Researcher: The target is a Rahnella protein containing a lysozyme inhibitor LprI N-terminal domain: MKTFTAILSLALLTGTVHAEVCTQNEATAADLAIDNLSTWKAIYDNYTAYKQCDDGSIAEGNSEAIARMFADKWKETGKLQSLIDRDPTFEEYVLRHIDSTLDTDDLTQIAKLSSHSCPTRNKPFCSKLFAAVQAVEKQD

The starting binder is a nanobody: QLQLVESGGGLVQAGGSMRLSCAASGSVSTPQSGWHRQAPGKQRELVAAIFVNLIAYDDSVKGRFTISRDNTKNTVYLQMNSLKVEDTAVYYCARYVQSDLFEYYWGQGTQVTVSS

Here is the predicted structure of the unmutated complex.
Amino acid sequence: MKTFTAILSLALLTGTVHAEVCTQNEATAADLAIDNLSTWKAIYDNYTAYKQCDDGSIAEGNSEAIARMFADKWKETGKLQSLIDRDPTFEEYVLRHIDSTLDTDDLTQIAKLSSHSCPTRNKPFCSKLFAAVQAVEKQD
Amino acid sequence: QLQLVESGGGLVQAGGSMRLSCAASGSVSTPQSGWHRQAPGKQRELVAAIFVNLIAYDDSVKGRFTISRDNTKNTVYLQMNSLKVEDTAVYYCARYVQSDLFEYYWGQGTQVTVSS
Repeated sequence: MKTFTAILSLALLTGTVHAEVCTQNEATAADLAIDNLSTWKAIYDNYTAYKQCDDGSIAEGNSEAIARMFADKWKETGKLQSLIDRDPTFEEYVLRHIDSTLDTDDLTQIAKLSSHSCPTRNKPFCSKLFAAVQAVEKQD
Repeated sequence: QLQLVESGGGLVQAGGSMRLSCAASGSVSTPQSGWHRQAPGKQRELVAAIFVNLIAYDDSVKGRFTISRDNTKNTVYLQMNSLKVEDTAVYYCARYVQSDLFEYYWGQGTQVTVSS
């Protein structure tokens, strides 16, 4: 009779439950973390820890942080690209935060930067970013 | 083939006004249009752009220049008021056609010269 390596599988199932459900303690921590999301690394680490909590006011805070990075720190987009290259699911997370909660001035700046200031190696991402801004504009 | 024809450039005194036009022919469903300029010895720079519902200006022309579009004529305009000598440049119309890589179609350019 094989000894249960399945105990490790049950631990993975409990870990999976944590990853799929936002607890109240995680929601409180995610809400508090929003003010510290000032680099793409910080946003990525926040995504890996709290993506299950990305809803309501937390999602709005994440959208604001992501807009600040694009609008105010556009030169850092190469660092974002490196993170996306290692974890492609992060790209979808970033792009879905281009949404109707963002100020029109920020949407305008992101459209301008992605279409006119995009480094060559980032052009596939810039095309998706511009499309995300256009999708918000057409909704309005 | 998309072709862009600019018109309206020329000589104008500082403080004056001028309107540039850019008519497109051919297949023309492009939601993004713009004006760029290139002064002698400088790189071509964005002046104004229309995205779907957003309009962006370079800070140096904000409040003086107005970009507009007439979709029935497939024409984009640049109204330039309170012109300065520093606005002297070749002005290029652009249409942006979205793809995985952004493509620009350029007009031939029209000279705008602002004299003091």

Where do they meet?

Modeller: The nanobody's CDR2 and CDR3 loops, helped by CDR1 and the framework, cover a helical surface that includes target Lys112, His116, Phe130 and Glu137. All structures and binding outcomes here are computed, not measured. Numbering is sequential along each chain and follows no antibody scheme.

Researcher: The first trial is p.Ala49Gln in CDR2, where alanine just grazes target His116. Is that positive, negative or null for affinity?

Modeller: Negative, by prediction. The variant has no reliable placement on the target, so I can only suggest that glutamine needs more room than this position offers.

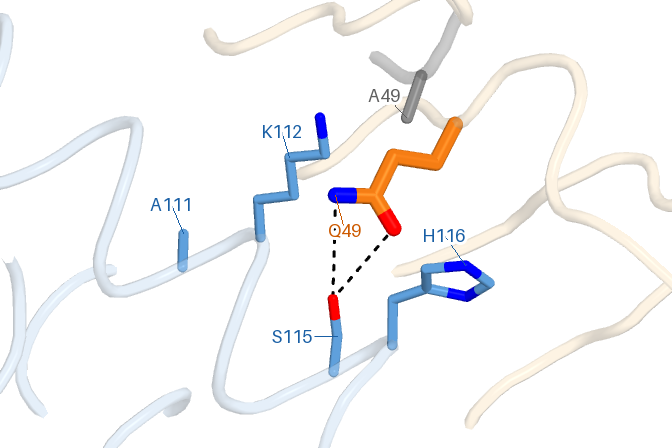
The p.Ala49Gln site, with the old side chain gray, the new one orange, and target Ala111, Lys112, Ser115 and His116 blue. The close-ups each come from a single predicted structure, whose polar contacts are dashed; the description keeps to bonds found in a majority of the models.

Researcher: In CDR3, Tyr104 rests against target His116, hydrogen-bonding to it and to the Ser115 backbone. Does p.Tyr104His change the binder's hold?

Modeller: It is predicted to lose hold. The new contacts are uncertain, but the shorter histidine may fail to reach both partners.

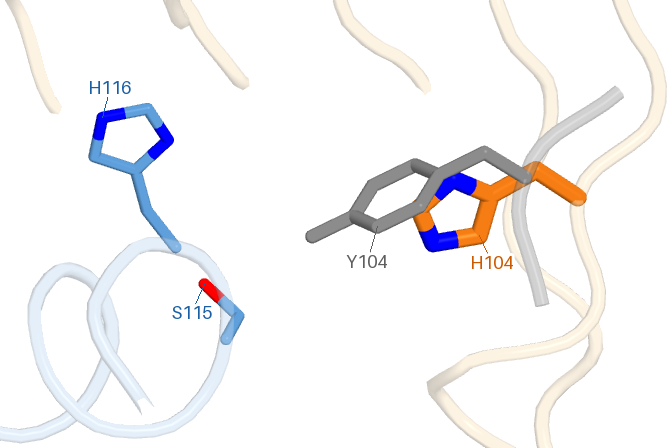
The p.Tyr104His site with target Ser115 and His116.

Researcher: Ala56 in CDR2 lies against target Lys112. Is p.Ala56Thr likely to reinforce the interaction?

Modeller: No, it is expected to undermine it. No dependable pose emerges, though a branched side chain might crowd this contact.

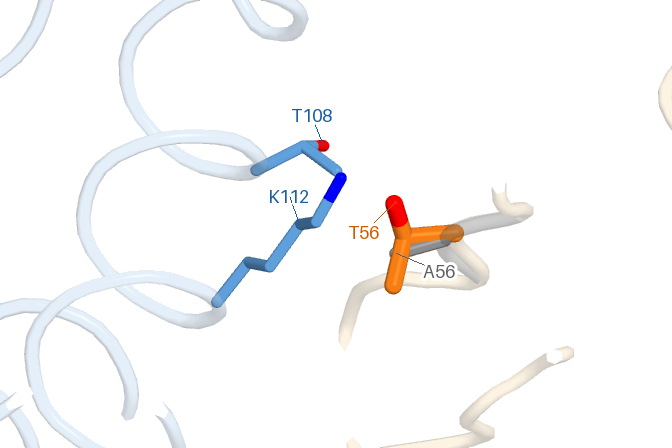
The p.Ala56Thr variant laid onto the earlier pose, with target Thr108 and Lys112.

Researcher: Phe51 in CDR2 touches target Ala111, Lys112, His116 and Phe130. Would binding get stronger with p.Phe51Leu?

Modeller: Predicted binding weakens instead, so the start remains the current lead. The geometry is unresolved, but leucine probably cannot span the patch that the ring covers.

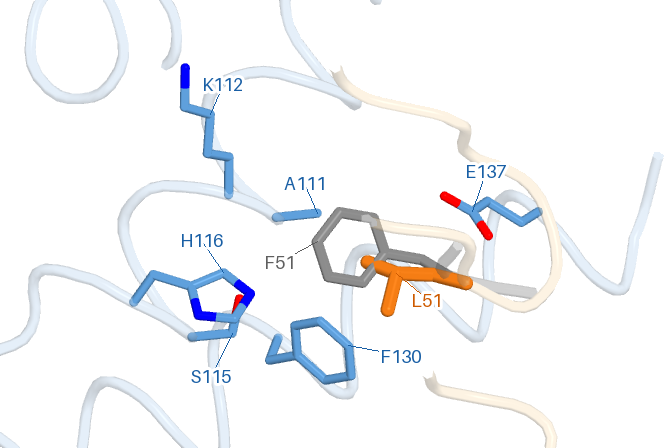
The p.Phe51Leu variant laid onto the earlier pose, with target Ala111, Lys112, His116 and Phe130.

Researcher: Phe102 in CDR3 contacts target Ser114, Ser115, Cys126, Ser127 and Phe130. Gain, loss or no change from p.Phe102Leu?

Modeller: A predicted gain, making this the current lead. Leucine still touches Ser115 and Phe130, and its backbone hydrogen-bonds to Ser127. Binder Gln98 also gains a bond to Ser127, while binder Val52 and the Leu54 backbone pick up contacts with target Glu137. The smaller side chain may let both loops settle better.

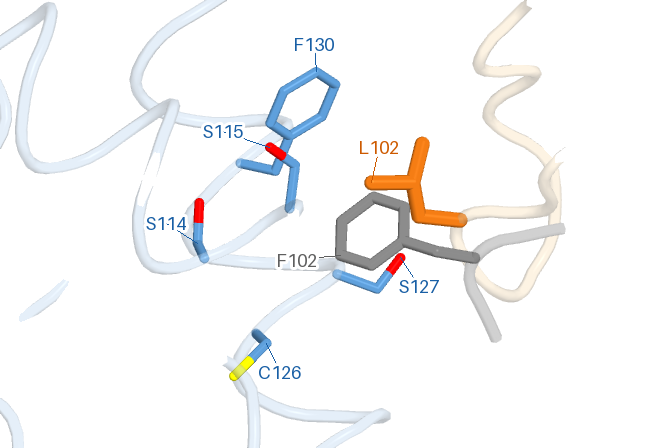
The p.Phe102Leu site with target Ser114, Ser115, Cys126, Ser127 and Phe130.

Researcher: Gln32 in CDR1 sits against target Phe130 and Gln134. Would p.Gln32Leu be an upgrade?

Modeller: No, a large predicted downgrade, with no trustworthy pose. The amide hydrogen-bonds to Gln134 in the starting design, so this spot may prefer a polar group.

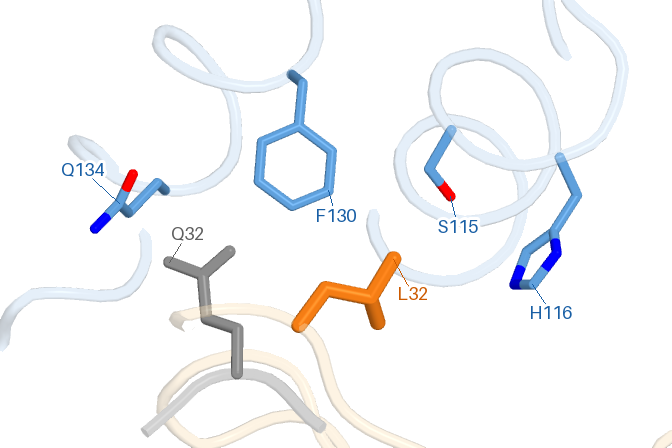
The p.Gln32Leu site with target Phe130 and Gln134.

Researcher: Binder Ala56 touches target Lys112, and Gln98 in CDR3 hydrogen-bonds to the side chain and backbone of target Ser127. How do p.Ala56Asn and p.Gln98His rate together?

Modeller: Strongly negative for predicted affinity. The contacts are uncertain. Crowding at 56 would fit the threonine result, but neither mutation can be blamed alone.

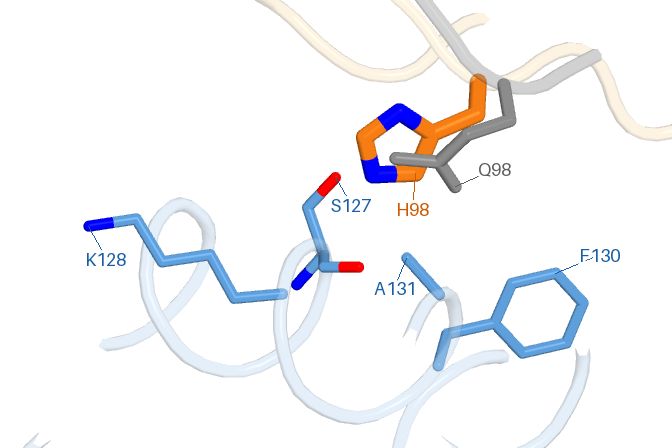
The p.Gln98His site, with the variant laid onto the earlier pose, beside target Ser127, Lys128, Phe130 and Ala131.

Researcher: Leu54 in CDR2 meets target Leu107, Thr108 and Glu137, and its backbone bonds to Glu137. Does the binder hold on differently with p.Leu54Ile?

Modeller: Yes, its modelled hold is far weaker, and it cannot be placed reliably. Both residues are hydrophobic and equal in size, so branching nearer the backbone may be the problem.

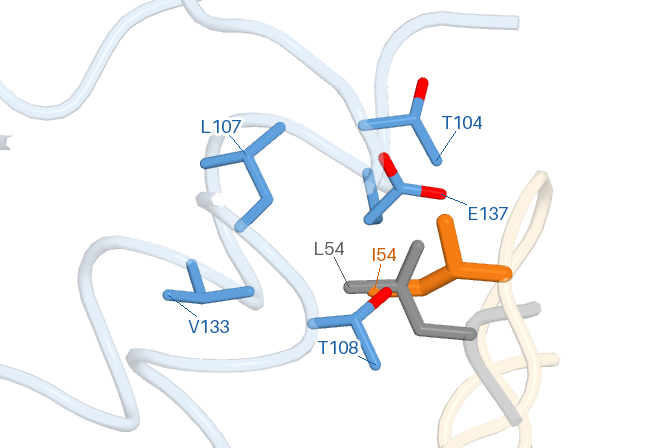
The p.Leu54Ile site with target Leu107, Thr108 and Glu137.

Researcher: In CDR3, Gln98 bonds to target Ser127 and Leu101 touches target Pro124. Are p.Gln98Leu and p.Leu101Ile together likely to reinforce the interaction?

Modeller: Yes, greatly, by prediction, and both join the current lead. Leu98 lies against target Ser127 and Ala131, and Ile101 reaches Lys123 as well as Pro124. Added nonpolar contact may outweigh the lost Ser127 hydrogen bonds from Gln98 and the binder's Asp100 backbone. Each mutation's share is unknown.

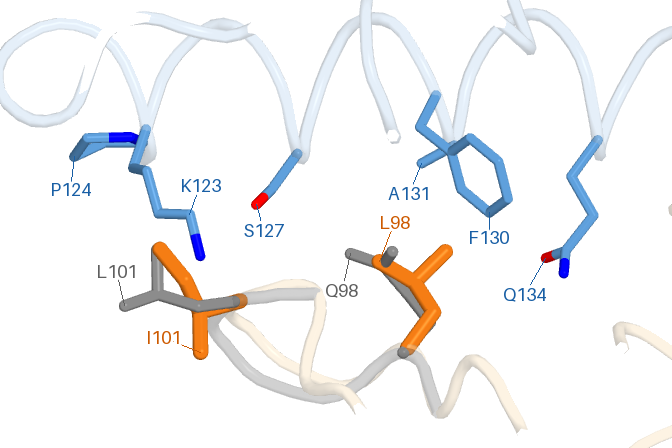
The p.Gln98Leu and p.Leu101Ile sites with target Lys123, Pro124, Ser127 and Ala131.

Researcher: Binder Ile101 now rests on target Lys123 and Pro124. Would p.Ile101Asn strengthen binding?

Modeller: No, binding is expected to weaken. Asparagine only brushes Pro124 and Ser127. A small polar group probably makes a poorer partner for the proline ring and lysine's carbon chain.

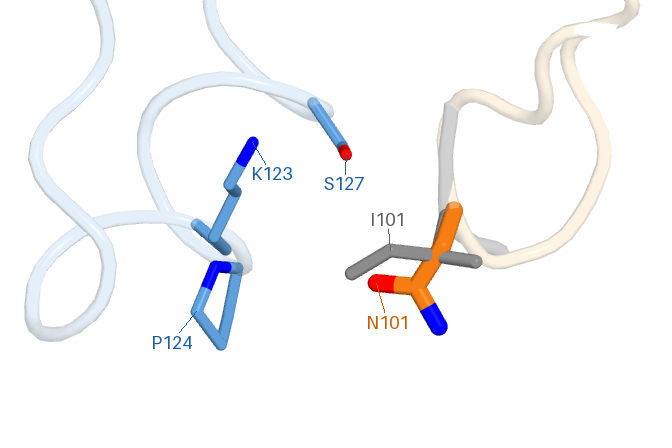
The p.Ile101Asn site with target Lys123, Pro124 and Ser127.

Researcher: Asn53 in CDR2 hydrogen-bonds through its backbone to target Glu137. Gain, loss or no change from p.Asn53Lys?

Modeller: A computed gain, carried into the current lead. Lysine keeps that bond and adds hydrogen bonds to the backbones of target Glu137 and Asp140. Its reach probably helps, and its positive charge may suit this acidic end of the target.

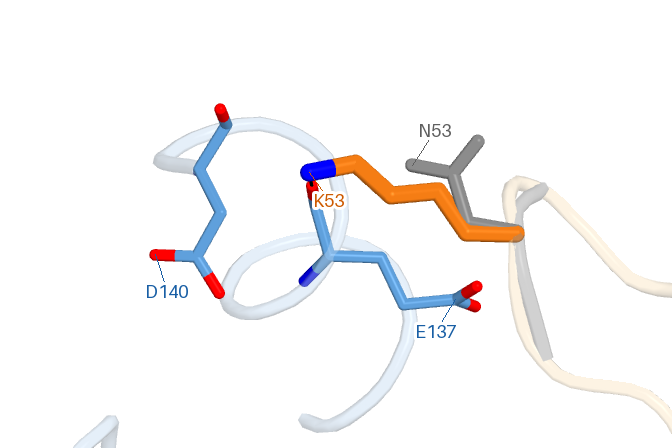
The p.Asn53Lys site with target Glu137 and Asp140.

Researcher: Binder Leu102 touches target Ser115 and Phe130, with a backbone bond to Ser127. Suppose it becomes p.Leu102Trp. Is that an upgrade?

Modeller: No, a steep predicted downgrade. Tryptophan keeps both side-chain contacts but loses the bond. Binder Val52 leaves target Lys138 and binder Ile101 leaves target Lys123, although binder Lys53 gains a salt bridge to Asp140. The bulky ring seems to shift the whole fit.

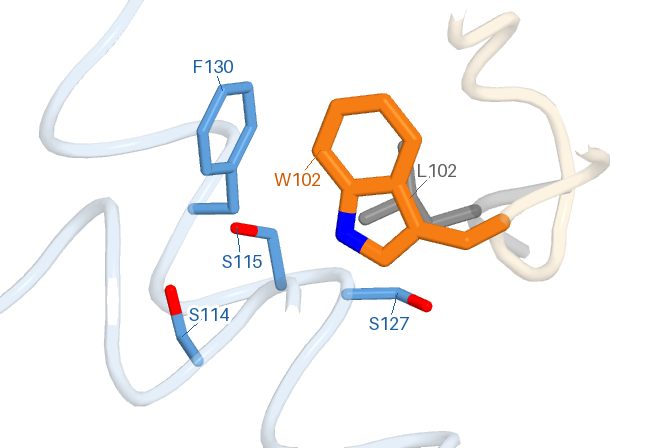
The p.Leu102Trp site with target Ser114, Ser115, Ser127 and Phe130.

Researcher: Starting from that same leucine and its contacts, how does p.Leu102Pro rate?

Modeller: Strongly negative in the prediction. Proline only skims target Ser127 and has no backbone NH to donate, which may explain the missing bond. Binder Tyr96 loses target His116, and Ile101 loses Lys123. New contacts from CDR1 and a Lys53 salt bridge apparently cannot compensate.

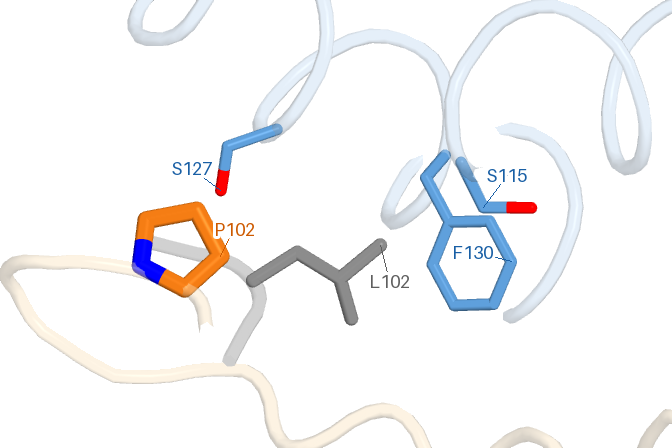
The p.Leu102Pro site with target Ser115, Ser127 and Phe130.

Researcher: Val52 in CDR2 touches target Glu137 and Lys138, with a backbone bond to Glu137. Binder Tyr104 lies on target His116 and bonds to the Ser115 backbone. Do p.Val52His and p.Tyr104Gln together alter the hold?

Modeller: Yes, the predicted hold drops sharply. His52 merely rests against Glu137, and Gln104 keeps the Ser115 bond but leaves His116. The backbones of binder Lys53 and Leu54 also lose their Glu137 bonds. Either mutation, or both, could be responsible.

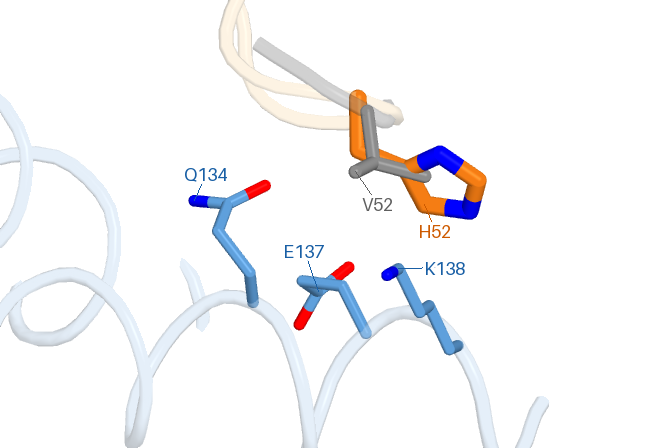
The p.Val52His site with target Gln134, Glu137 and Lys138.

Researcher: With binder Leu102 against target Ser115 and Phe130 and bonded to Ser127, is p.Leu102Phe likely to reinforce the interaction?

Modeller: No, it is predicted to undermine it severely. Phenylalanine touches Ser115, His116 and Phe130, and the backbones of binder Ser99 and Asp100 bond to Ser127, but position 102 loses its own bond. Tryptophan and proline lack it too, suggesting that leucine's shape helps position the backbone.

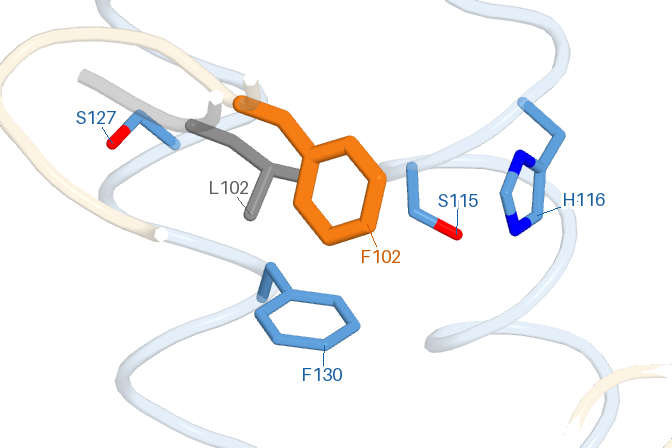
The p.Leu102Phe site with target Ser115, His116, Ser127 and Phe130.

Researcher: Which design ranks best overall?

Modeller: The one carrying p.Asn53Lys, p.Gln98Leu, p.Leu101Ile and p.Phe102Leu. Its predicted binding is far better than the start's, and its interface is modelled with confidence: QLQLVESGGGLVQAGGSMRLSCAASGSVSTPQSGWHRQAPGKQRELVAAIFVKLIAYDDSVKGRFTISRDNTKNTVYLQMNSLKVEDTAVYYCARYVLSDILEYYWGQGTQVTVSS

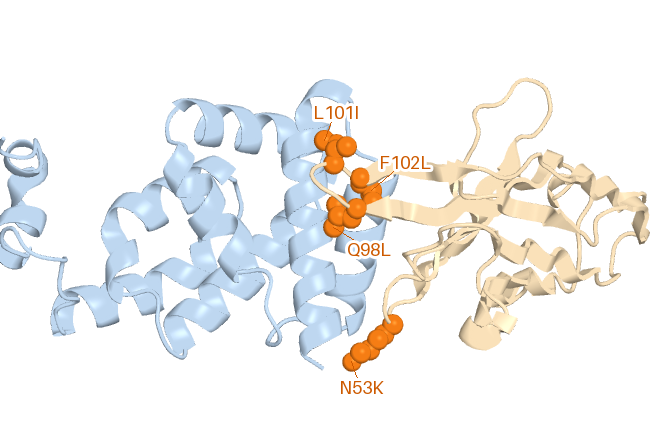
The final complex, with the target pale blue, the binder pale orange and side chains that differ from the start as orange spheres.

Researcher: What does this target want from a binder?

Modeller: The predictions favor aromatic residues at binder positions 51 and 104, around target His116, and medium-sized aliphatic ones in CDR3: Leu98 and Leu102 by target Ser127 and Phe130, and Ile101 by Lys123 and Pro124. They also favor backbone hydrogen bonds from binder positions 52 to 54 to target Glu137, with lysine at 53 and leucine at 54.

On the binder, they argue against enlarging Ala49 or Ala56, replacing Gln32 with leucine, or putting isoleucine at 54, asparagine at 101, or a bulky aromatic or proline at 102. A side chain that touches more of the target does not necessarily improve predicted binding if it costs a backbone bond.